# Reading a nanobody interface on an adenine-specific methyltransferase

The surface in question lies on an adenine-specific methyltransferase, or possibly just one domain of it. It is a patch of helices and loop that mixes charged and hydrophobic side chains, and the binder covering it is a nanobody. Every structure and binding outcome here comes from a computer prediction, and none from a laboratory measurement.

Target sequence: MTPLKRARTARKWTLADVAARLAQLGDSIDSGNLSRVERGVQRASTTLAEKLSRVFDGEITEIHILYPERFTGASEAA

Starting nanobody: QVQLVESGGGLVQAEGSLRLSCLVSGDASNYLVIGWYRQAPGKQREFVARILFYGLIQYADSVRGRFTISKDNSKKTLYLQMGSLQPEDTAVYYCRLVDLNIYWGQGTQVTVSS

Computed backbone of the complex, before any changes:
């Protein structure tokens, strides 16, 4: 599970909830594109990554969002 | 599943020091972030310090240079060393852990007298 999905799941937010928060920061993205970014099958832009980090109060970083493949599960602790 | 128990709060004079502890029990082998928040009377709960799962440490501007967060994985304990304490640091301090859920401790009271 990617860091973005973990953070969203922990807050019990839907993808629509995240999209609405991004819209408040001036980034318009539909739930389909957000889903692909969250699953790591579409690369986030640096602008989107910065705004997603702000949506989650900095508890995930831009690196977590841009390079989710580096952070599957407990990989940080290893 | 995960329980967080804070300790180490108390009454301390201004410019004094305290060390808070947060014991993590349960299935917490894989968490995204662990940290400290605080809530003063009549205010919203605010971020104090946290450790992201890859080791990055972050502090609120109001405590940077005075507080130090650390953890001991063998003891499953998170620490907050608080120095140069001021009356405005008076609050209930909460431990917070995020994995697939958000967990909070019950809080420990810190009171800084002038």
């Amino acid at each position: 599970m990617t860091p973005l999905k973990r953070a969203r799941t922990a807050r019990k937010w839907t993808l629509a909830d995240v999209a609405a928060r991004l819209a408040q920061l001036g980034d318009s993205i539909d739930s389909g594109n957000l889903s692909r970014v969250e699953r790591g099958v579409q690369r986030a832009s640096t602008t989107l990554a910065e705004k997603l980090s702000r949506v989650f109060d900095g508890e995930i970083t831009e690196i977590h969002i841009l390079y989710p493949e580096r952070f599957t599960g407990a990989s940080e602790a290893a | 599943q995960v329980q967080l128990v804070e300790s180490g709060g108390g009454l301390v004079q201004a410019e004094g020091s305290l060390r808070l502890s947060c014991l993590v029990s349960g299935d917490a082998s894989n968490y995204l972030v662990i940290g400290w928040y605080r809530q003063a009377p009549g205010k919203q709960r605010e971020f104090v310090a946290r450790i992201l799962f890859y080791g990055l440490i972050q502090y609120a501007d109001s405590v940077r240079g005075r507080f130090t967060i650390s953890k001991d994985n063998s003891k499953k304990t998170l620490y907050l060393q608080m120095g140069s304490l001021q009356p405005e640091d008076t609050a209930v301090y909460y431990c917070r852990l995020v994995d697939l859920n958000i967990y909070w401790g019950q809080g420990t009271q810190v009171t800084v007298s002038s």

Residues are numbered sequentially along each chain, not by an antibody scheme. The target's patch comprises P3, R6, A7, A10, R11, H64 and F71 in helices, and D57 through T61 in a loop. Replacements are always in the binder, mostly in its three binding loops, CDR1, CDR2 and CDR3, and each is made on the best design so far. At the outset that is the starting nanobody, which the model cannot place on the target with confidence.

## Design 1

Q: Is L32→Y a predicted improvement over the best design so far?

A: No, it is a step backward. This CDR1 replacement swaps leucine for a larger aromatic side chain with a hydroxyl. Neither version docks reliably, so contacts cannot explain the decline.

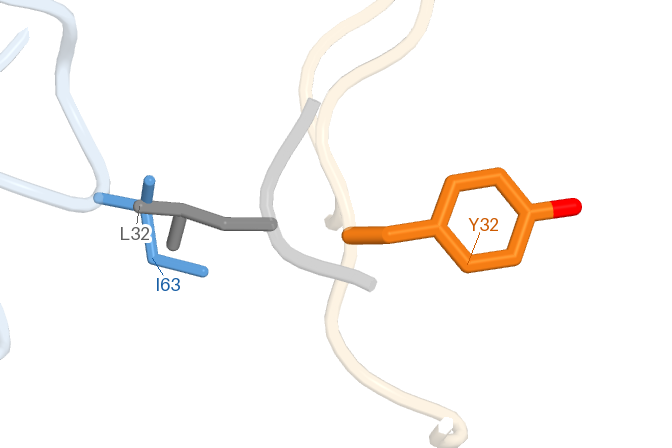
L32→Y near target I63, with the old binder laid onto the new pose, the old side chain gray, the new one orange and target residues blue. Here and below, any dashes link polar atoms that lie close in one sampled model; the discussion ignores those that don't recur across predictions.

## Design 2

Q: Which is predicted to bind more tightly, the V98→N variant or the best design so far?

A: The best design so far. A small hydrophobic residue in CDR3 becomes a polar amide, and the binder's placement stays too uncertain to say why that hurts.

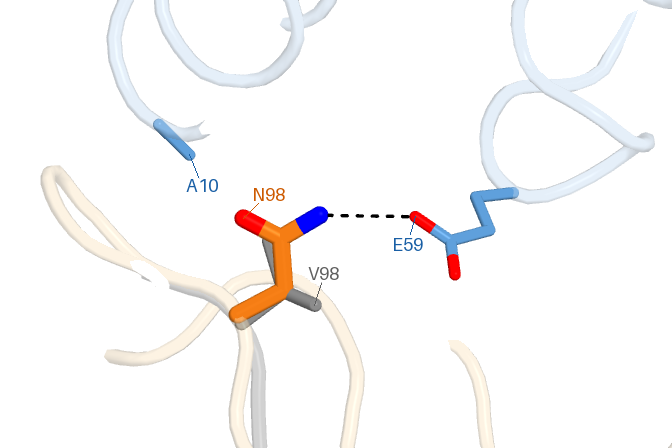
V98→N with target A10 and E59.

## Design 3

Q: Does L56→Q cost us any predicted binding?

A: No, it holds about level. Glutamine makes this CDR2 position more polar, but the pose remains unresolved. With no gain, we keep leucine.

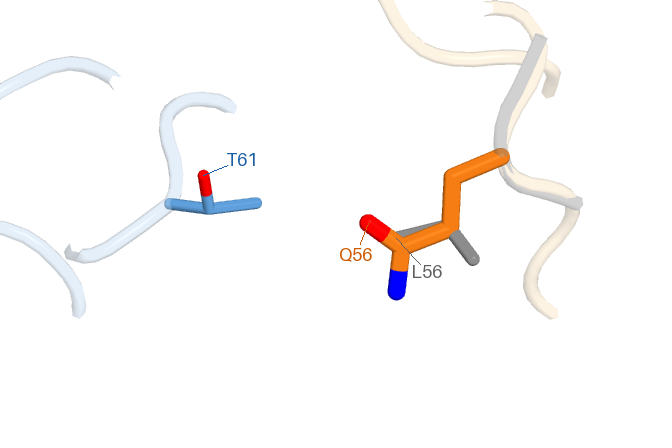
L56→Q beside target T61.

## Design 4

Q: How does F53→D/Y54→K/L100→I alter the modelled interaction?

A: It diminishes it. Two CDR2 aromatics become charged, while a CDR3 leucine becomes its isomer. There are no dependable contacts, and the three effects cannot be separated.

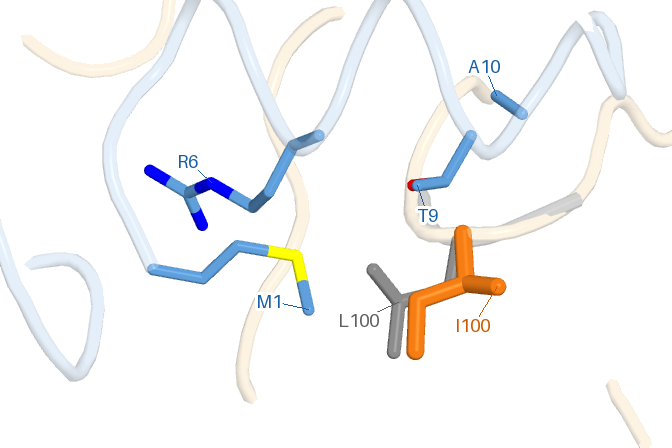
L100→I with target M1, R6, T9 and A10.

## Design 5

Q: True or false: N30→Y/L32→S/L100→I costs the binder some predicted binding.

A: True. CDR1 gains a ring at position 30 and loses hydrophobic bulk at 32, alongside the CDR3 replacement. The pose is still uncertain, and no single change can be blamed.

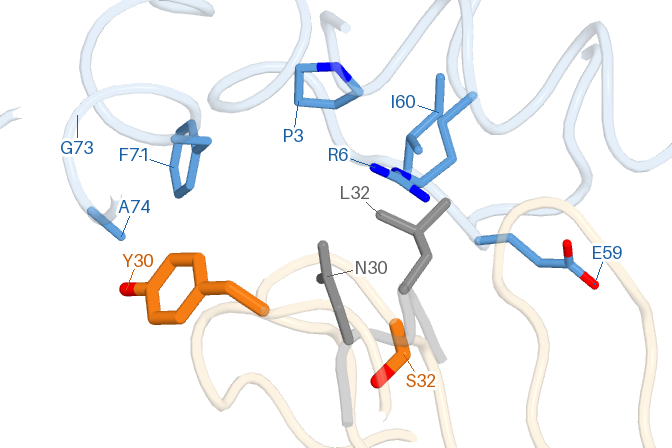
N30→Y/L32→S amid target P3, R6, E59, I60 and F71.

## Design 6

Q: Does Y31→N improve on the best design so far in the model?

A: No, it does worse. A short amide replaces a CDR1 ring. Without a settled pose, we cannot tell whether the ring serves the interface or the loop itself.

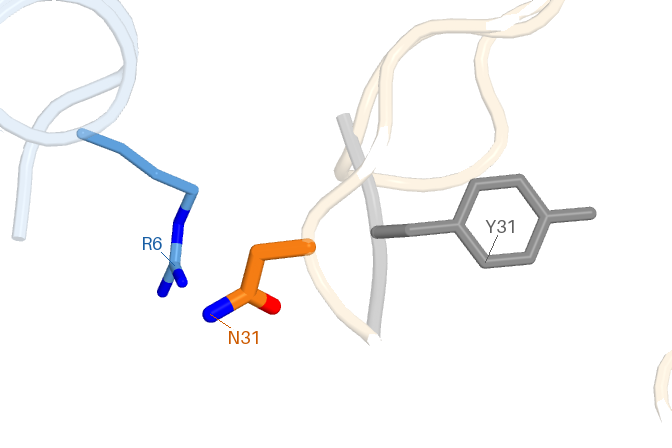
Y31→N near target R6.

## Design 7

Q: Compare R50→L/R96→Y/N101→I with the best design so far: which is expected to bind more tightly?

A: The best design so far. The variant gives up positive charges in CDR2 and CDR3 and turns a CDR3 amide hydrophobic. It finds no reliable placement, leaving the cause open.

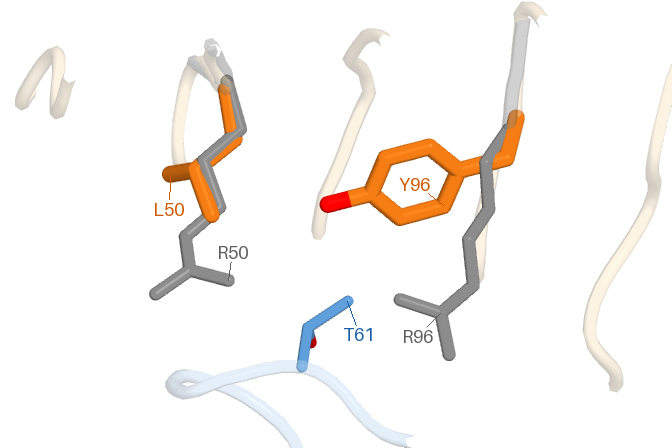
R50→L/R96→Y near target T61, with the old binder laid onto the new pose.

## Design 8

Q: Does I102→F cost anything in computed binding?

A: Yes, binding is lost. This CDR3 position stays hydrophobic but becomes larger and flatter. Both poses are too doubtful to supply a reason.

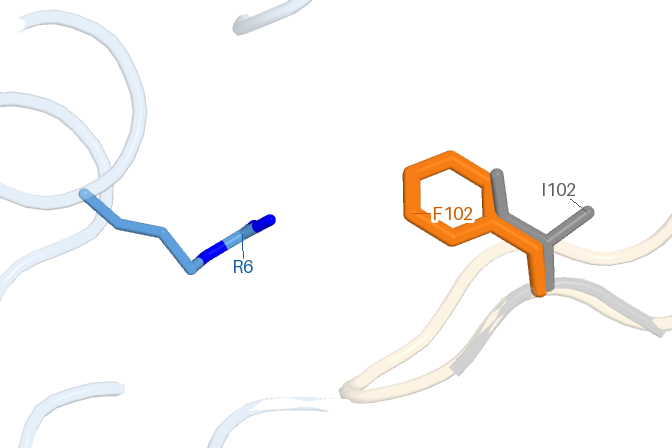
I102→F near target R6, with the old binder laid onto the new pose.

## Design 9

Q: What does L32→R/L52→K/N101→D do to the predicted interaction?

A: It weakens it. Each binding loop gains a charge, two of them in place of leucines. Charges need partners when buried, but no trustworthy pose shows whether that is the trouble here.

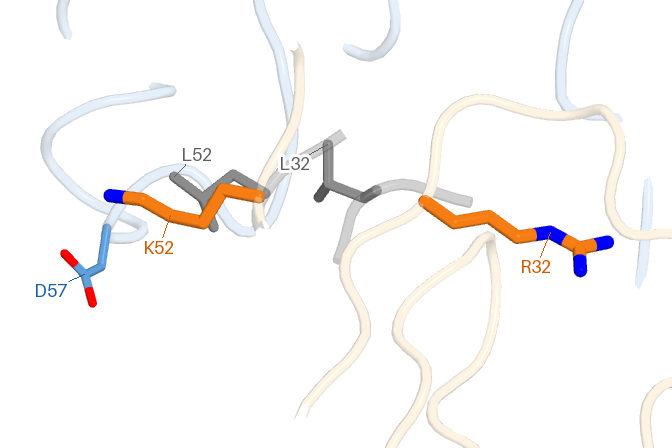
L32→R/L52→K near target D57, with the old binder laid onto the new pose.

## Design 10

Q: True or false: R50→Y is expected to cost the binder some binding.

A: True. Tyrosine can still donate a hydrogen bond from this CDR2 position, but it cannot form a salt bridge. The charge may matter, though the uncertain pose identifies no partner.

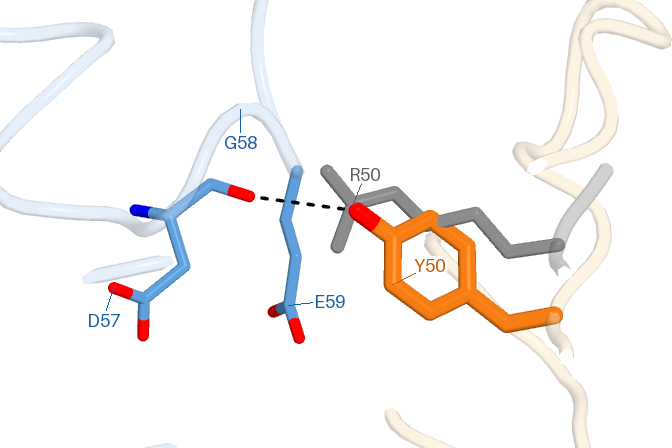
R50→Y with target D57, G58 and E59.

## Design 11

Q: Is Y31→W/R50→Q/L52→W an improvement in predicted binding?

A: No, it is a setback. Bulky tryptophans enter CDR1 and CDR2, and position 50 again loses its charge. Docking remains unreliable, so either bulk or charge could be responsible.

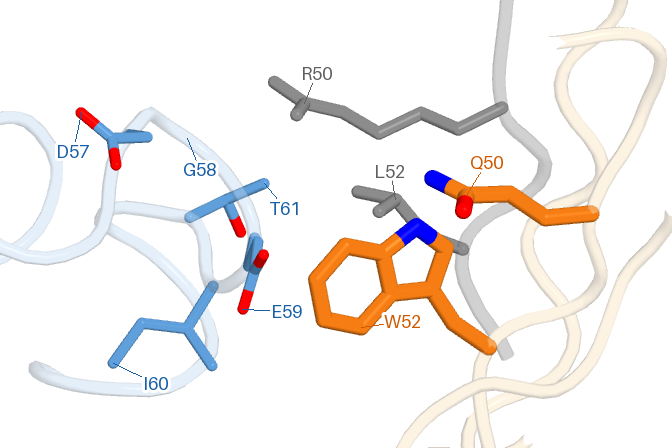
R50→Q/L52→W beside target D57 through T61.

## Design 12

Q: Which binds more tightly in the model, F53→A/Y54→V/R96→S or the best design so far?

A: The best design so far, still the starting nanobody. Two CDR2 rings and a CDR3 arginine all shrink, and no credible interface emerges to explain the drop.

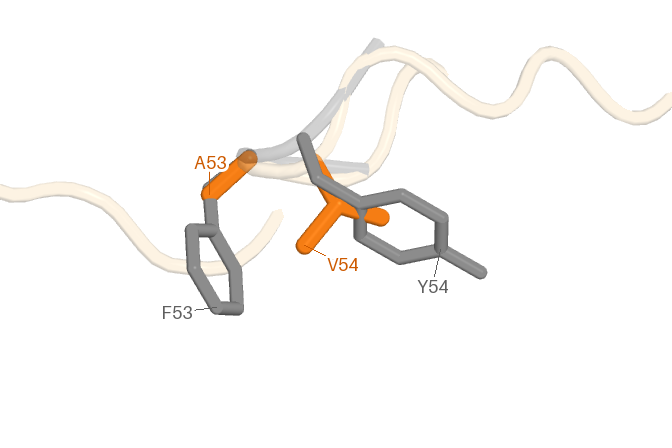
F53→A/Y54→V, with the old binder laid onto the new pose and no target residue close enough to draw.

## Design 13

Q: Does F53→L cost us anything in predicted binding?

A: No, it gains binding, and the binder now has a confident pose. In CDR2, L53 rests against target H64 and F71, while its backbone hydrogen-bonds to H64. A plausible reading is that leucine fits against these rings better than the larger, stiffer phenylalanine while still offering a hydrophobic surface. We carry F53→L forward.

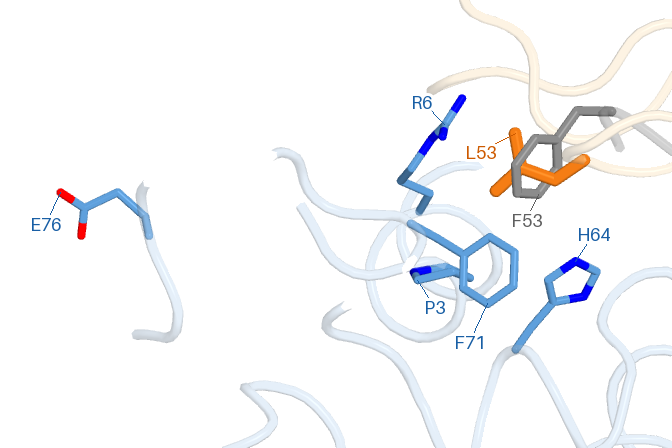
F53→L with target P3, R6, H64, F71 and E76.

## Design 14

Q: How does L100→I, on its own, alter the modelled interaction?

A: It diminishes it. In CDR3, L100 lies against target M1, R6 and T9. Of these, I100 keeps only M1, and it adds a backbone-to-backbone hydrogen bond with target A10. Binder N30 also comes to touch target S75.

Isoleucine branches closer to the backbone, which may reshape the loop, but this exchange of contacts does not clearly explain the loss. We keep L100.

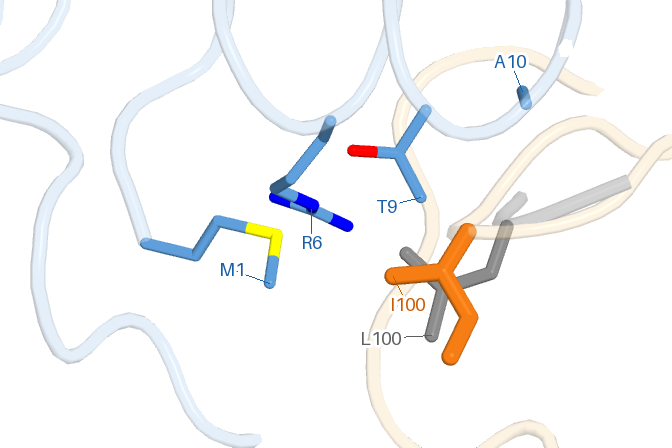
L100→I with target M1, R6, T9 and A10.

## Design 15

Q: True or false: Y54→G/L100→D/N101→G costs the binder some predicted binding.

A: False; it gains a great deal. In CDR2, Y54 lies against target F71 and hydrogen-bonds to the backbone of target R70, whereas G54 only grazes F71. In CDR3, L100 gives up target M1, R6 and T9, and N101 gives up its hydrogen bond to target K12. D100 and G101 merely brush target A10, and binder I102 loses its packing there.

In return, binder D99 forms a salt bridge with target R6, and binder N30 meets target S75 and hydrogen-bonds to its backbone. The glycines may let the loops settle more comfortably, and the added negative charge may suit this basic helix, but no replacement is tested in isolation. All three go forward.

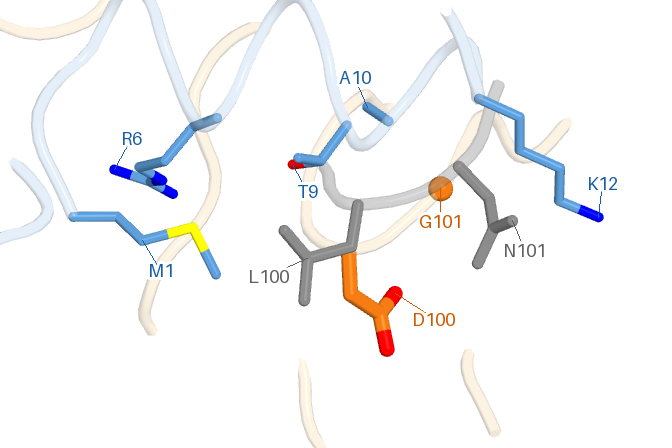
L100→D/N101→G with target M1, R6, T9, A10 and K12.

## Design 16

Q: Is V33→R a predicted improvement over the best design so far?

A: No, it is a large step backward. In CDR1, V33 sits against target E59, and with arginine there the confident pose disappears. Opposite charges might be expected to pair, but the space probably suits only a compact side chain. We keep valine.

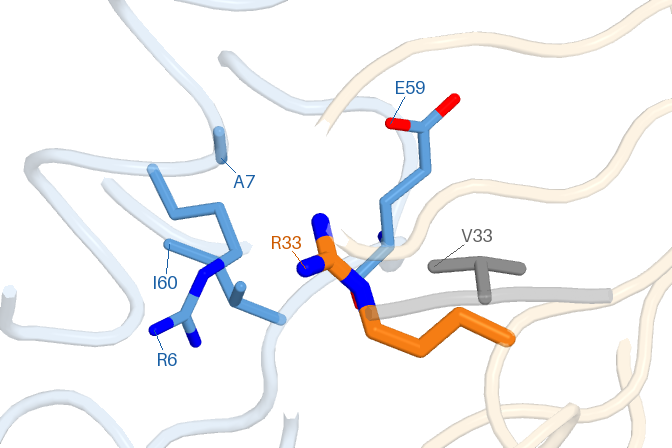
V33→R with target R6, A7, E59 and I60.

## Design 17

Q: Which is predicted to bind more tightly, the D99→L variant or the best design so far?

A: The D99→L variant. It gives up this CDR3 position's salt bridge with target R6, and L99 makes only glancing contact with R6 and A10. Binder N30 also loses its hydrogen bond and packing with target S75.

These contacts do not account for the gain, but they suggest the salt bridge is dispensable. We carry D99→L forward.

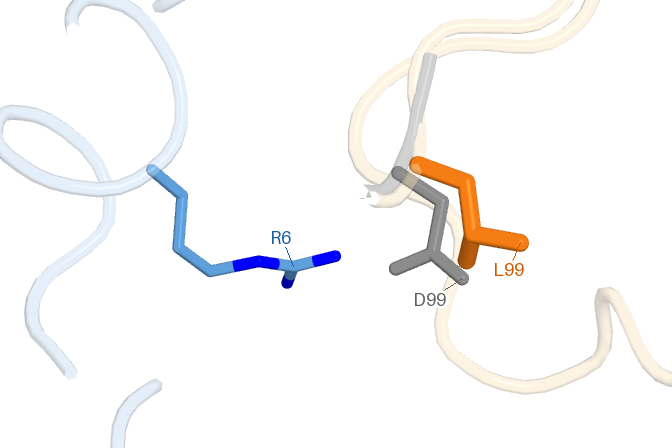
D99→L near target R6.

## Design 18

Q: Does L53→I cost us any computed binding?

A: No, binding holds about level. Both CDR2 side chains nestle against target H64 and F71, and the backbone hydrogen bond to H64 survives. Isoleucine trades contact with target P3 for S75. Either aliphatic shape seems to serve, and L53 stays.

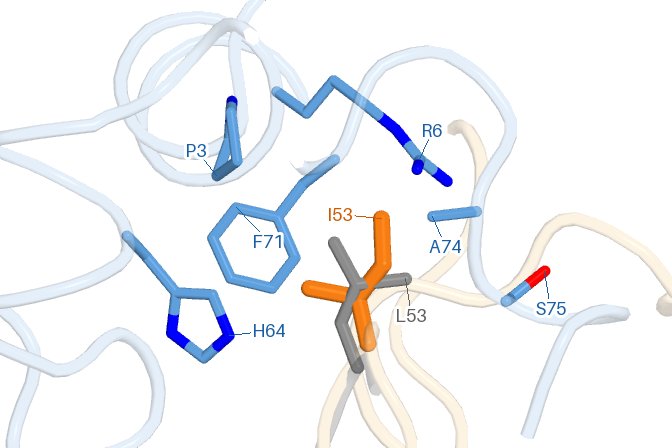
L53→I with target P3, R6, H64, F71, A74 and S75.

## Design 19

Q: How does L32→N/G54→T/L99→R alter the predicted interaction?

A: It diminishes it sharply, and the pose is no longer reliable. Before the change, L32 in CDR1 fits among target P3, R6, A7 and I60, G54 skims target F71, and L99 skims target R6 and A10.

Asparagine could spoil the hydrophobic packing, threonine could restrict CDR2, and arginine could repel target R6. We cannot tell which dominates, and we keep none of them.

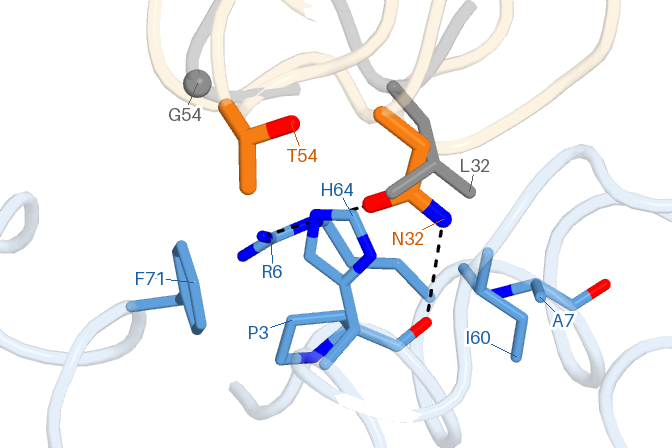
L32→N/G54→T with target P3, R6, A7, I60, H64 and F71.

## What this target wants from a binder

The best overall is design 17, which carries F53→L/Y54→G/D99→L/L100→D/N101→G. It has a confident modelled interface and is predicted to bind far better than the start.

Final nanobody: QVQLVESGGGLVQAEGSLRLSCLVSGDASNYLVIGWYRQAPGKQREFVARILLGGLIQYADSVRGRFTISKDNSKKTLYLQMGSLQPEDTAVYYCRLVLDGIYWGQGTQVTVSS

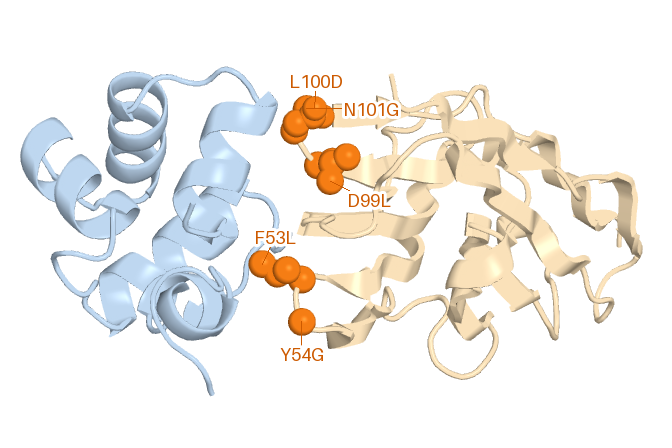
The whole final complex, with the target pale blue, the binder pale orange and the side chains that differ from the start as orange spheres.

The predictions favor aliphatic side chains against the target's helices. Binder L32 fills the space among target P3, R6, A7 and I60, while binder L53 covers target P3, H64 and F71 and hydrogen-bonds to H64 through its backbone. Isoleucine does about as well at 53, and phenylalanine does worse. Binder I102 leans on target R11, and the backbone of binder N30 hydrogen-bonds to target R6.

Around target E59, they favor positive charges and hydrogen-bond donors, flanked by hydrophobic packing. Binder R50 and R96 both form salt bridges with it, although R96 also sits near the like charge of target R11. R50 further hydrogen-bonds to the backbone of target D57 and G58, and the binder's framework residue Y37 hydrogen-bonds to E59. Binder V33 and L52 press against E59, with L52 also reaching target H64.

At the binder's edges, they favor leucine over aspartate at 99, and G54, D100 and G101 as a set, although these four touch the target only lightly.

The predictions argue against arginine at binder position 33 and isoleucine at 100. Every design that replaces binder L32, R50, L52 or R96 also fares worse, though mostly in combinations and without a reliable pose. Above all, they favor a comfortable fit over keeping every salt bridge or hydrogen bond.